# Side-chain replacements in a nanobody designed against an LpdD-like protein

The target was an LpdD-like chaperone-like domain-containing protein from Thermoanaerobacteraceae: MVRTLTVTAGTGRYRIEVLTTLTAEGLIVQILGGEKPHVGAVALALPRPSLSSPGKLRASTTVVPLYGHRDDEIARPAAEKLAVACAQPVVVVAGVHIEAATREDIEILVANVSEAVEELTRLVAAEQSRK

The starting binder was a nanobody (VHH): QVQLQESGGGLVQPGGSLRLSCAASGRTSGILYSSWFRQAPGKEREFVATALFTFGMPFYADSVQGRFTVSRDNAKNTVYLQMNSLKPEDTAVYYCAINFSNITGKSLTYWGQGTQVTVSS

Predicted starting complex, target first:
């Protein structure tokens, strides 16, 4: 059975929603928010053995950014973190936008994304512990 | 606290088989992935295998591909390394590592203390 999870972080124009579909072999993740949620980048991360950290995993990641968007800076680290933590392939679609965003606006959005992804990681790990 | 103990090593003739076990004691969650390494006297530790039990085919070193197989038994909190068609070059101390699912979302890796495998006539 396919399960879904939703995690949120932030409020108002800085609100981030992370919608996740758990499958038998992978996570489908959408990171959306700000004033104009959209499709800004896609990242696919595949876990593999780390040569530099024996006994640990690293991710091989492919990223496709849409032109004019910086959502790949959100999609890639989220996909990599989740793939390593869950030992599963992860695809992330990211689309977070605030019109005429300042540097501070972007920093708040990135922090909220990080918070939501950390919470998602805990929830997926708990789900994996039940099996 | 989690502790890992390897067992199943020993002396075997070339062409023989051994199954190594790596058993966890203490409170654990499900086994997420595991790795095996080996170290012969005077040599650096060498990668043998990593299995992602949640996805895909295991990764094996070229020298053991087709002869070694990693598996698990979550009910026993145990990971296995089946070693077939053993060669003198496989002589080493074998170490296991297990990563368990962790409800905090962080991967926790535990290492065993090693078991000796000797392949000789």
């Amino acid at each position: 059975m396919v399960r879904t999870l939703t995690v949120t972080a932030g409020t108002g124009r800085y609100r981030i929603e992370v919608l996740t579909t758990l499958t038998a072999e992978g996570l489908i993740v959408q990171i959306l928010g700000g004033e104009k949620p959209h499709v800004g980048a896609v990242a696919l991360a595949l876990p593999r053995p780390s040569l530099s950290s024996p006994g640990k995993l690293r991710a091989s990641t492919t990223v496709v950014p849409l032109y004019g968007h910086r959502d790949d800076e959100i999609a890639r680290p989220a996909a990599e973190k989740l793939a390593v933590a869950c030992a599963q392939p992860v695809v992330v679609v990211a689309g977070v936008h605030i019109e005429a965003a300042t540097r501070e606006d972007i920093e708040i959005l990135v922090a909220n994304v990080s918070e939501a992804v950390e919470e998602l990681t805990r929830l997926v790990a708990a789900e994996q512990s039940r099996k | 606290q989690v502790q890992l103990q390897e067992s199943g090593g020993g002396l075997v003739q070339p062409g023989g088989s051994l199954r190594l076990s790596c058993a966890a004691s203490g409170r654990t969650s499900g086994i997420l992935y595991s790795s095996w390494f080996r170290q012969a006297p005077g040599k650096e530790r060498e990668f043998v295998a990593t299995a992602l039990f949640t996805f895909g085919m295991p990764f094996y070193a070229d020298s053991v591909q087709g002869r070694f197989t990693v598996s698990r038994d979550n009910a026993k909190n145990t990971v296995y390394l089946q070693m077939n068609s053993l060669k003198p070059e496989d002589t080493a101390v074998y170490y296991c590592a297990i990563n368990f699912s962790n409800i905090t979302g962080k991967s926790l890796t535990y290492w065993g203390q090693g078991t000796q495998v000797t392949v000789s006539s």

The site was largely nonpolar. Binder Phe47, Thr50, Leu52 and Phe59 covered the target strand Pro47–Pro49, while binder Tyr33, Phe37 and Thr109 met target Pro54–Leu57. Binder Leu32, Thr54 and Phe55 lay along target Cys86–Pro89, where a helix ran into a loop, and binder Ser29 and Ile103 reached the target's C-terminal helix.

All structures and effects on binding were computed rather than measured, reflecting how a structure prediction model judged the interface. Each trial modified the best design so far, termed the parent.

## 1. F55T+S101L

The pair F55T+S101L was predicted to boost binding and became the parent. In CDR2, binder Phe55 had rested against target Glu25 and Pro89; the smaller Thr55 kept Glu25 and exchanged Pro89 for Gln88. Neighboring binder Thr54 gained packing against target Ala87.

In CDR3, binder Ser101 had only grazed target Ala125, Gln128 and Ser129, whereas Leu101 settled against them. Its longer, nonpolar side chain plausibly covered this helix face better, although neither replacement was tested alone.

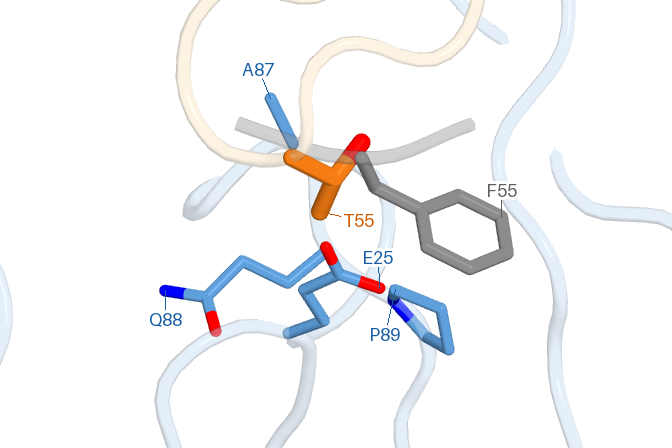
F55T beside target Glu25, Ala87, Gln88 and Pro89, with the old side chain gray, the new one orange and target residues blue. Only one of the repeated predictions is pictured each time, with dashes for its possible hydrogen bonds; the discussion ignores those that don't recur across predictions.

## 2. T50L+F59Y

Predicted binding was much weaker with T50L+F59Y. In the parent, binder Thr50 and Phe59 both lay against target Pro49, and Phe59 also met target Arg48. The variant could not be placed reliably. Leucine may have crowded the proline, or the added tyrosine hydroxyl may have fitted poorly.

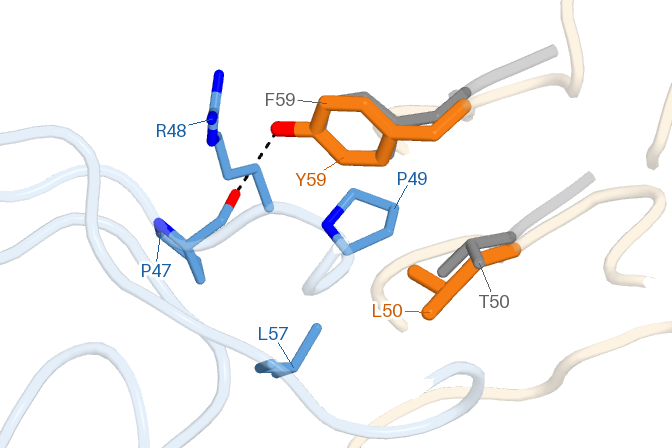
T50L+F59Y with target Pro47, Arg48, Pro49 and Leu57.

## 3. F59D+G105L

F59D+G105L came out far behind in the prediction, without a dependable binding mode. Aspartate offered a charge complementary to target Arg48 but removed the ring that had covered Arg48 and Pro49. Binder Gly105 had only brushed target Thr121 and Arg122, so leucine could instead have done harm by restricting the CDR3 backbone.

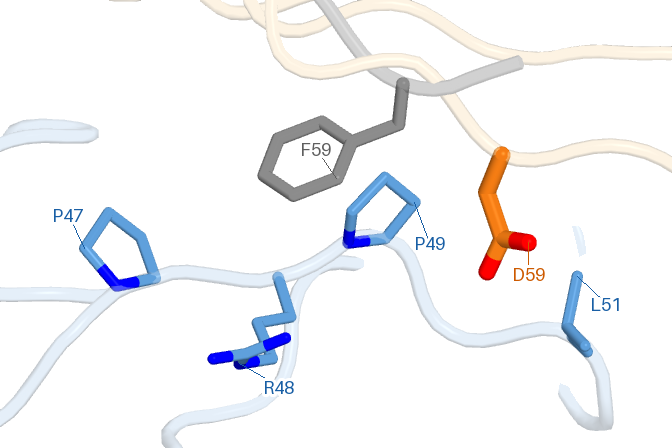
F59D with target Pro47, Arg48, Pro49 and Leu51.

## 4. L52Y+T104Q

Combining L52Y+T104Q was predicted to be severely damaging, and the complex's geometry became uncertain. Binder Leu52 had fitted against target Pro47 and Leu57, a nonpolar spot possibly too tight for tyrosine. Binder Thr104 had made only marginal contact with target Arg122, but an effect of glutamine could not be excluded.

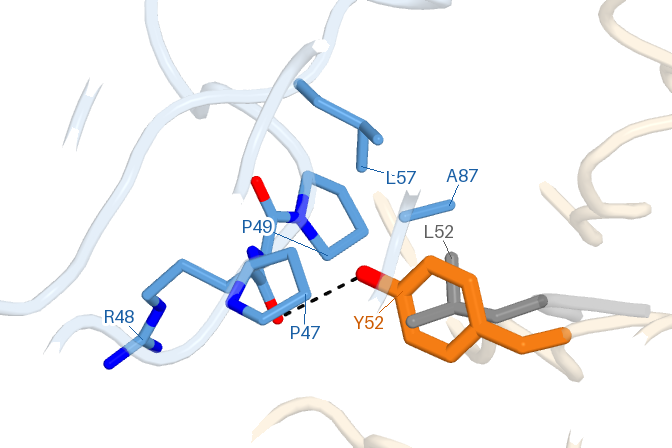
L52Y among target Pro47, Arg48, Pro49, Leu57 and Ala87.

## 5. Y33K+I103N

Y33K+I103N was predicted to diminish binding greatly and gave no trustworthy placement. Binder Tyr33 had spanned target Lys56, Leu57 and Ala87, while binder Ile103 had skimmed target Arg122, Ala125 and Ala126. Trading an aromatic ring for a positive charge near target Lys56 was a plausible cause, though not an isolated one.

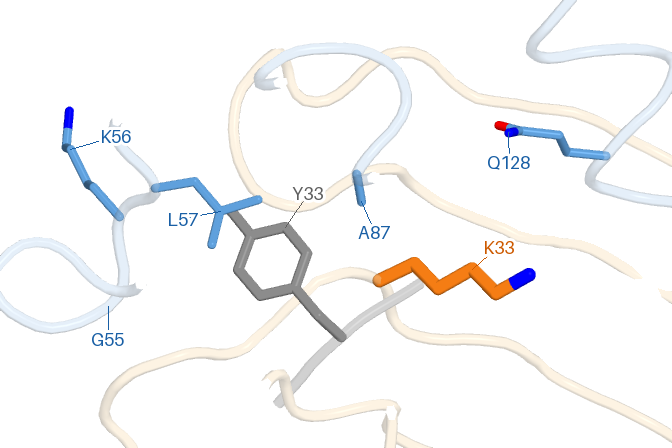
Y33K with target Gly55, Lys56, Leu57, Ala87 and Gln128.

## 6. F53L

The single replacement F53L fell far behind in the prediction. Neither side chain touched the target consistently, so direct contacts did not explain the loss. Binder Tyr33 gained a hydrogen bond to the target Gly55 backbone, but binder Leu52 lost target Pro47, and binder Leu101 lost target Gln128 and Ser129. Phe53 may therefore have supported the binding loops from within the nanobody.

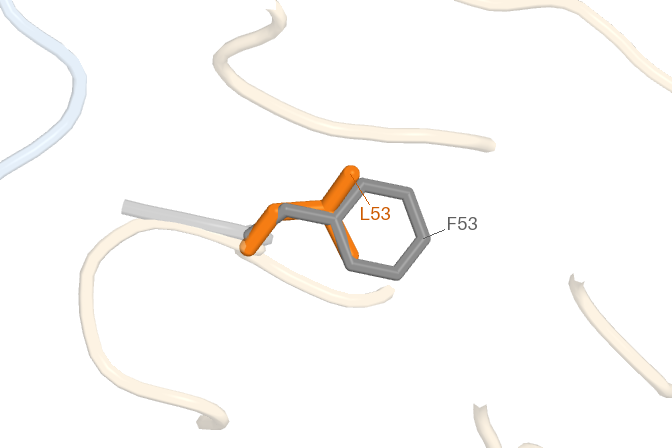
F53L, with no target residue near enough to draw.

## 7. T55V+I103T

T55V+I103T was predicted to be tolerated, leaving the parent in place. Binder Val55, similar in shape to threonine, kept the contacts with target Glu25 and Gln88, suggesting that the hydroxyl was dispensable. Binder Thr103 rested on target Ala125 more fully than isoleucine had, without a net advantage for the pair.

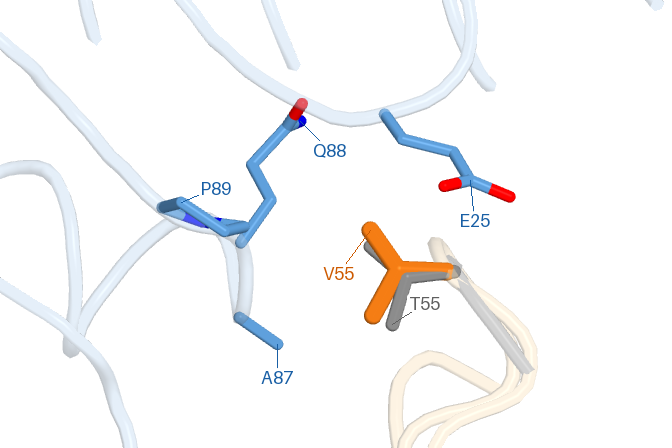
T55V beside target Glu25, Ala87, Gln88 and Pro89.

## 8. T50S+T54I

With T50S+T54I, predicted binding was weaker. Binder Ser50, lacking threonine's methyl group, scarcely reached target Pro49. Binder Ile54 met target Gln88, giving up threonine's packing and backbone hydrogen bond at target Ala87. Binder Thr55 shifted from target Gln88 to Pro89, and binder Leu101 lost target Gln128 and Ser129. New contacts between binder Tyr33 and target Gly55 apparently did not compensate.

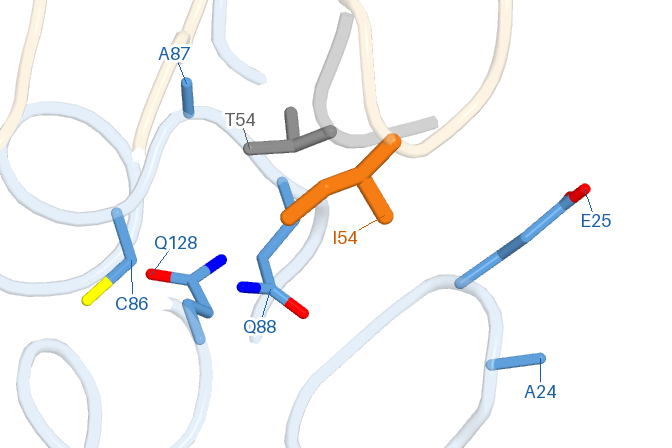
T54I with target Ala24, Glu25, Cys86, Ala87, Gln88 and Gln128.

## 9. N102L+I103P

N102L+I103P came out about level in the prediction and was not carried forward. Both binder positions stayed at the fringe of the target helix around Ala125, which may explain their tolerance of such different side chains. Binder Tyr33 gained a hydrogen bond to the target Gly55 backbone, while binder Leu101 lost target Ser129.

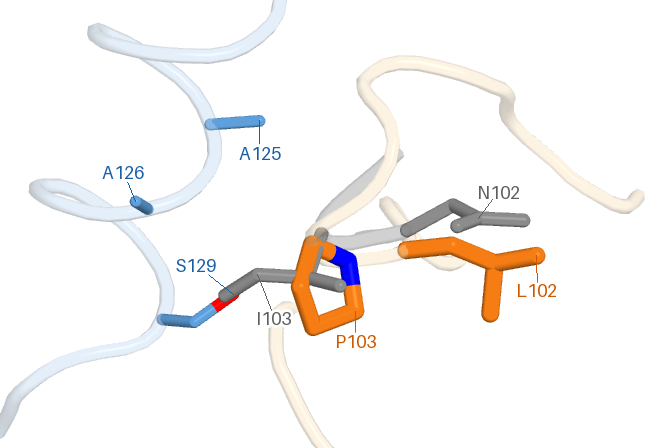
N102L+I103P beside target Ala125, Ala126 and Ser129.

## 10. T50S

On its own, T50S was predicted to be strongly damaging. Contact with target Pro49 again faded, and binder Leu52, Thr54 and Leu101 lost packing against target Pro47, Ala87 and Gln128, respectively, although binder Tyr33 and Asn99 gained contacts with target Gly55. The threonine methyl group thus appeared to help seat the wider interface. Because the loss exceeded that in trial 8, T54I may have partly offset it there.

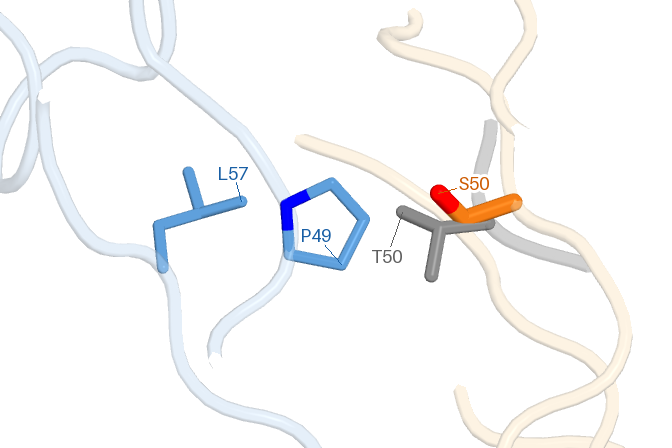
T50S with target Pro49 and Leu57.

## 11. Y33A+F59Y

Predicted binding was far weaker for Y33A+F59Y. Binder Ala33 retained target Leu57 but no longer reached Lys56 or Ala87, whereas binder Tyr59 preserved the contacts with target Arg48 and Pro49. Among other shifts, binder Phe47 lost target Pro49, and binder Thr55 moved from target Glu25 and Gln88 to Pro89. The contacts pointed toward the missing ring at position 33, but F59Y, also present in trial 2, could have contributed.

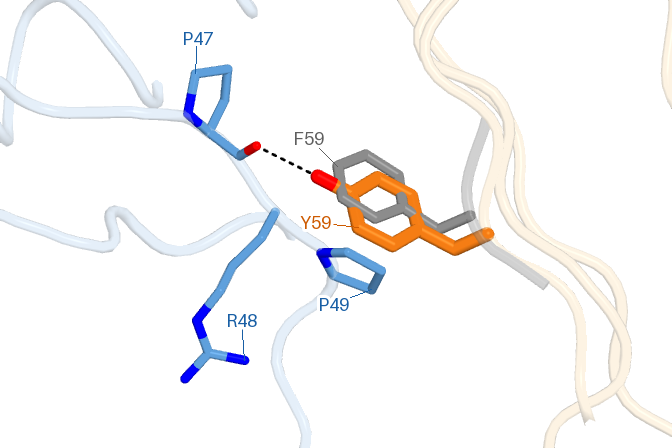
F59Y beside target Pro47, Arg48 and Pro49.

## 12. Y33R

Y33R was predicted to diminish binding sharply, and no reliable complex emerged. Arginine put a flexible, positive side chain where the binder's ring had lain against target Lys56, Leu57 and Ala87. Together with the lysine and alanine variants, this suggested a need for broad, uncharged packing that length alone could not supply.

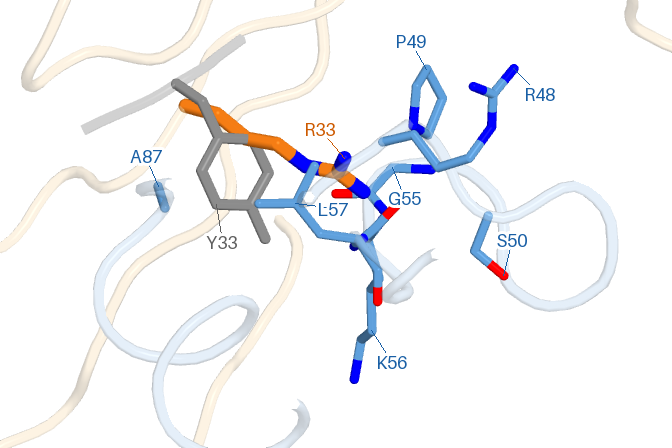
Y33R overlaid on the parent's pose, with target residues including Gly55, Lys56, Leu57 and Ala87.

## 13. T55K

The prediction put T55K far behind the parent, with no well-defined orientation on the target. Binder Thr55 had contacted target Glu25 and Gln88. Lysine might in principle have paired with the glutamate, but the site seemed better suited to the compact, branched shape of threonine or valine.

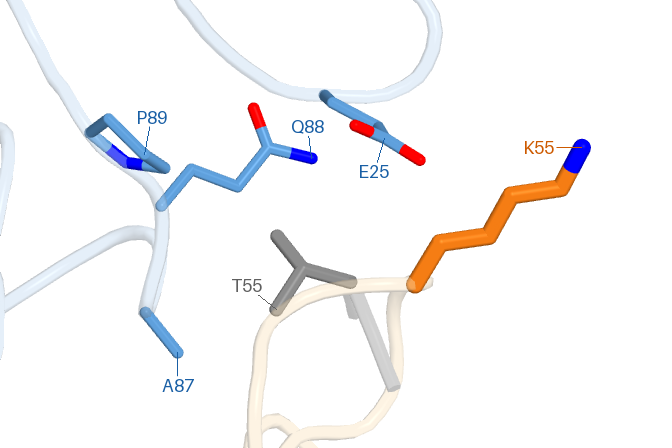
T55K with target Glu25, Ala87, Gln88 and Pro89.

## 14. T54G+T55P

T54G+T55P was predicted to be highly damaging and left the binding mode unresolved. Glycine removed the binder side chain that had engaged target Ala87, and proline replaced the one against target Glu25 and Gln88. Loosening one backbone position while constraining the next may also have reshaped CDR2.

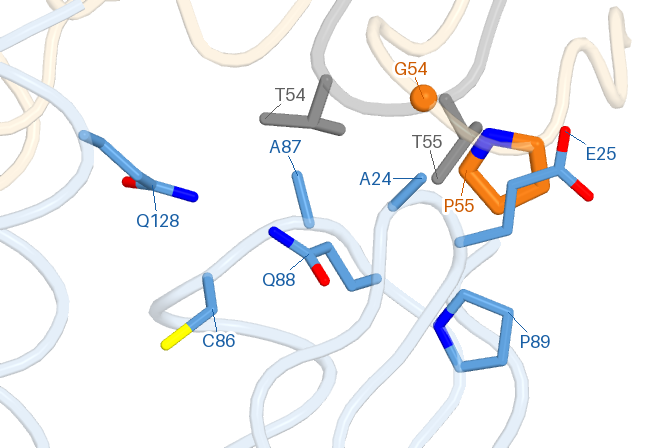
T54G+T55P with target residues including Glu25, Ala87, Gln88 and Pro89.

## 15. T54P

T54P was predicted to be advantageous and became the new parent. Binder Pro54 stayed against target Ala87 while giving up threonine's hydrogen bond to that residue's backbone, so the bond was evidently dispensable. No new contact explained the gain; proline may have held CDR2 in a suitable conformation while preserving nonpolar packing.

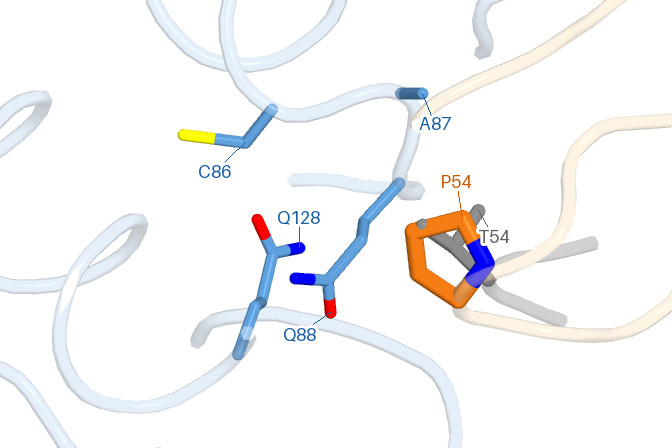
T54P beside target Cys86, Ala87, Gln88 and Gln128.

## 16. N99Q+I103V

Against the new parent, N99Q+I103V gave much weaker predicted binding. Binder Asn99 had lightly touched target Gly55, whereas Gln99 made no consistent contact. Binder Val103, like isoleucine, only grazed target Arg122. Binder Thr109 and Trp111 lost their packing against target Gly55, although binder Tyr33 gained a hydrogen bond to its backbone. The longer glutamine may have disturbed this region, but the replacements were not separated.

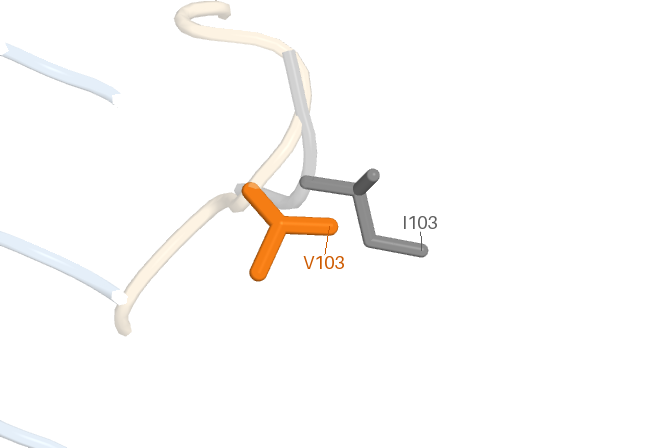
I103V, with no target residue near enough to draw.

## The resulting design and what the predictions favored

The best design carried F55T+S101L from trial 1 and T54P from trial 15. It had a confidently modelled interface and came out far ahead of the start in the prediction.

Its sequence was: QVQLQESGGGLVQPGGSLRLSCAASGRTSGILYSSWFRQAPGKEREFVATALFPTGMPFYADSVQGRFTVSRDNAKNTVYLQMNSLKPEDTAVYYCAINFLNITGKSLTYWGQGTQVTVSS

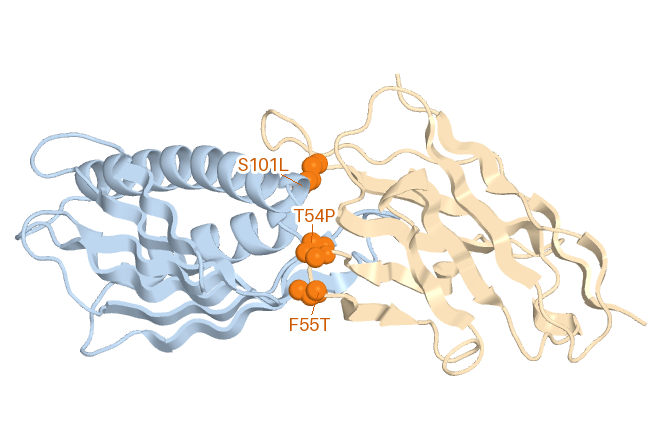
The whole final complex, with the target pale blue, the binder pale orange and the side chains of T54P+F55T+S101L as orange spheres.

The predictions favored close, uncharged packing around the target's Pro47–Pro49 strand and Pro54–Leu57 segment. On the binder, this meant aromatic Tyr33 and methyl-bearing Thr50 and, on evidence from paired replacements only, Leu52 and Phe59. Phe53, and possibly Asn99, appeared worth keeping despite little direct contact. Binder Leu32, Phe37, Phe47, Thr109 and Trp111 also carried the interface but were never varied.

Near target Ala87, Gln88 and Glu25, the predictions favored proline at binder position 54 and a small branched residue at 55. Leucine at binder position 101, introduced together with Thr55, suited the C-terminal helix, while positions 102 and 103 accepted some variation. The predictions argued against trimming Thr50 or Phe53, removing the Tyr33 ring, or introducing charge at binder positions 33, 55 and possibly 59, even where an opposite charge lay nearby on the target.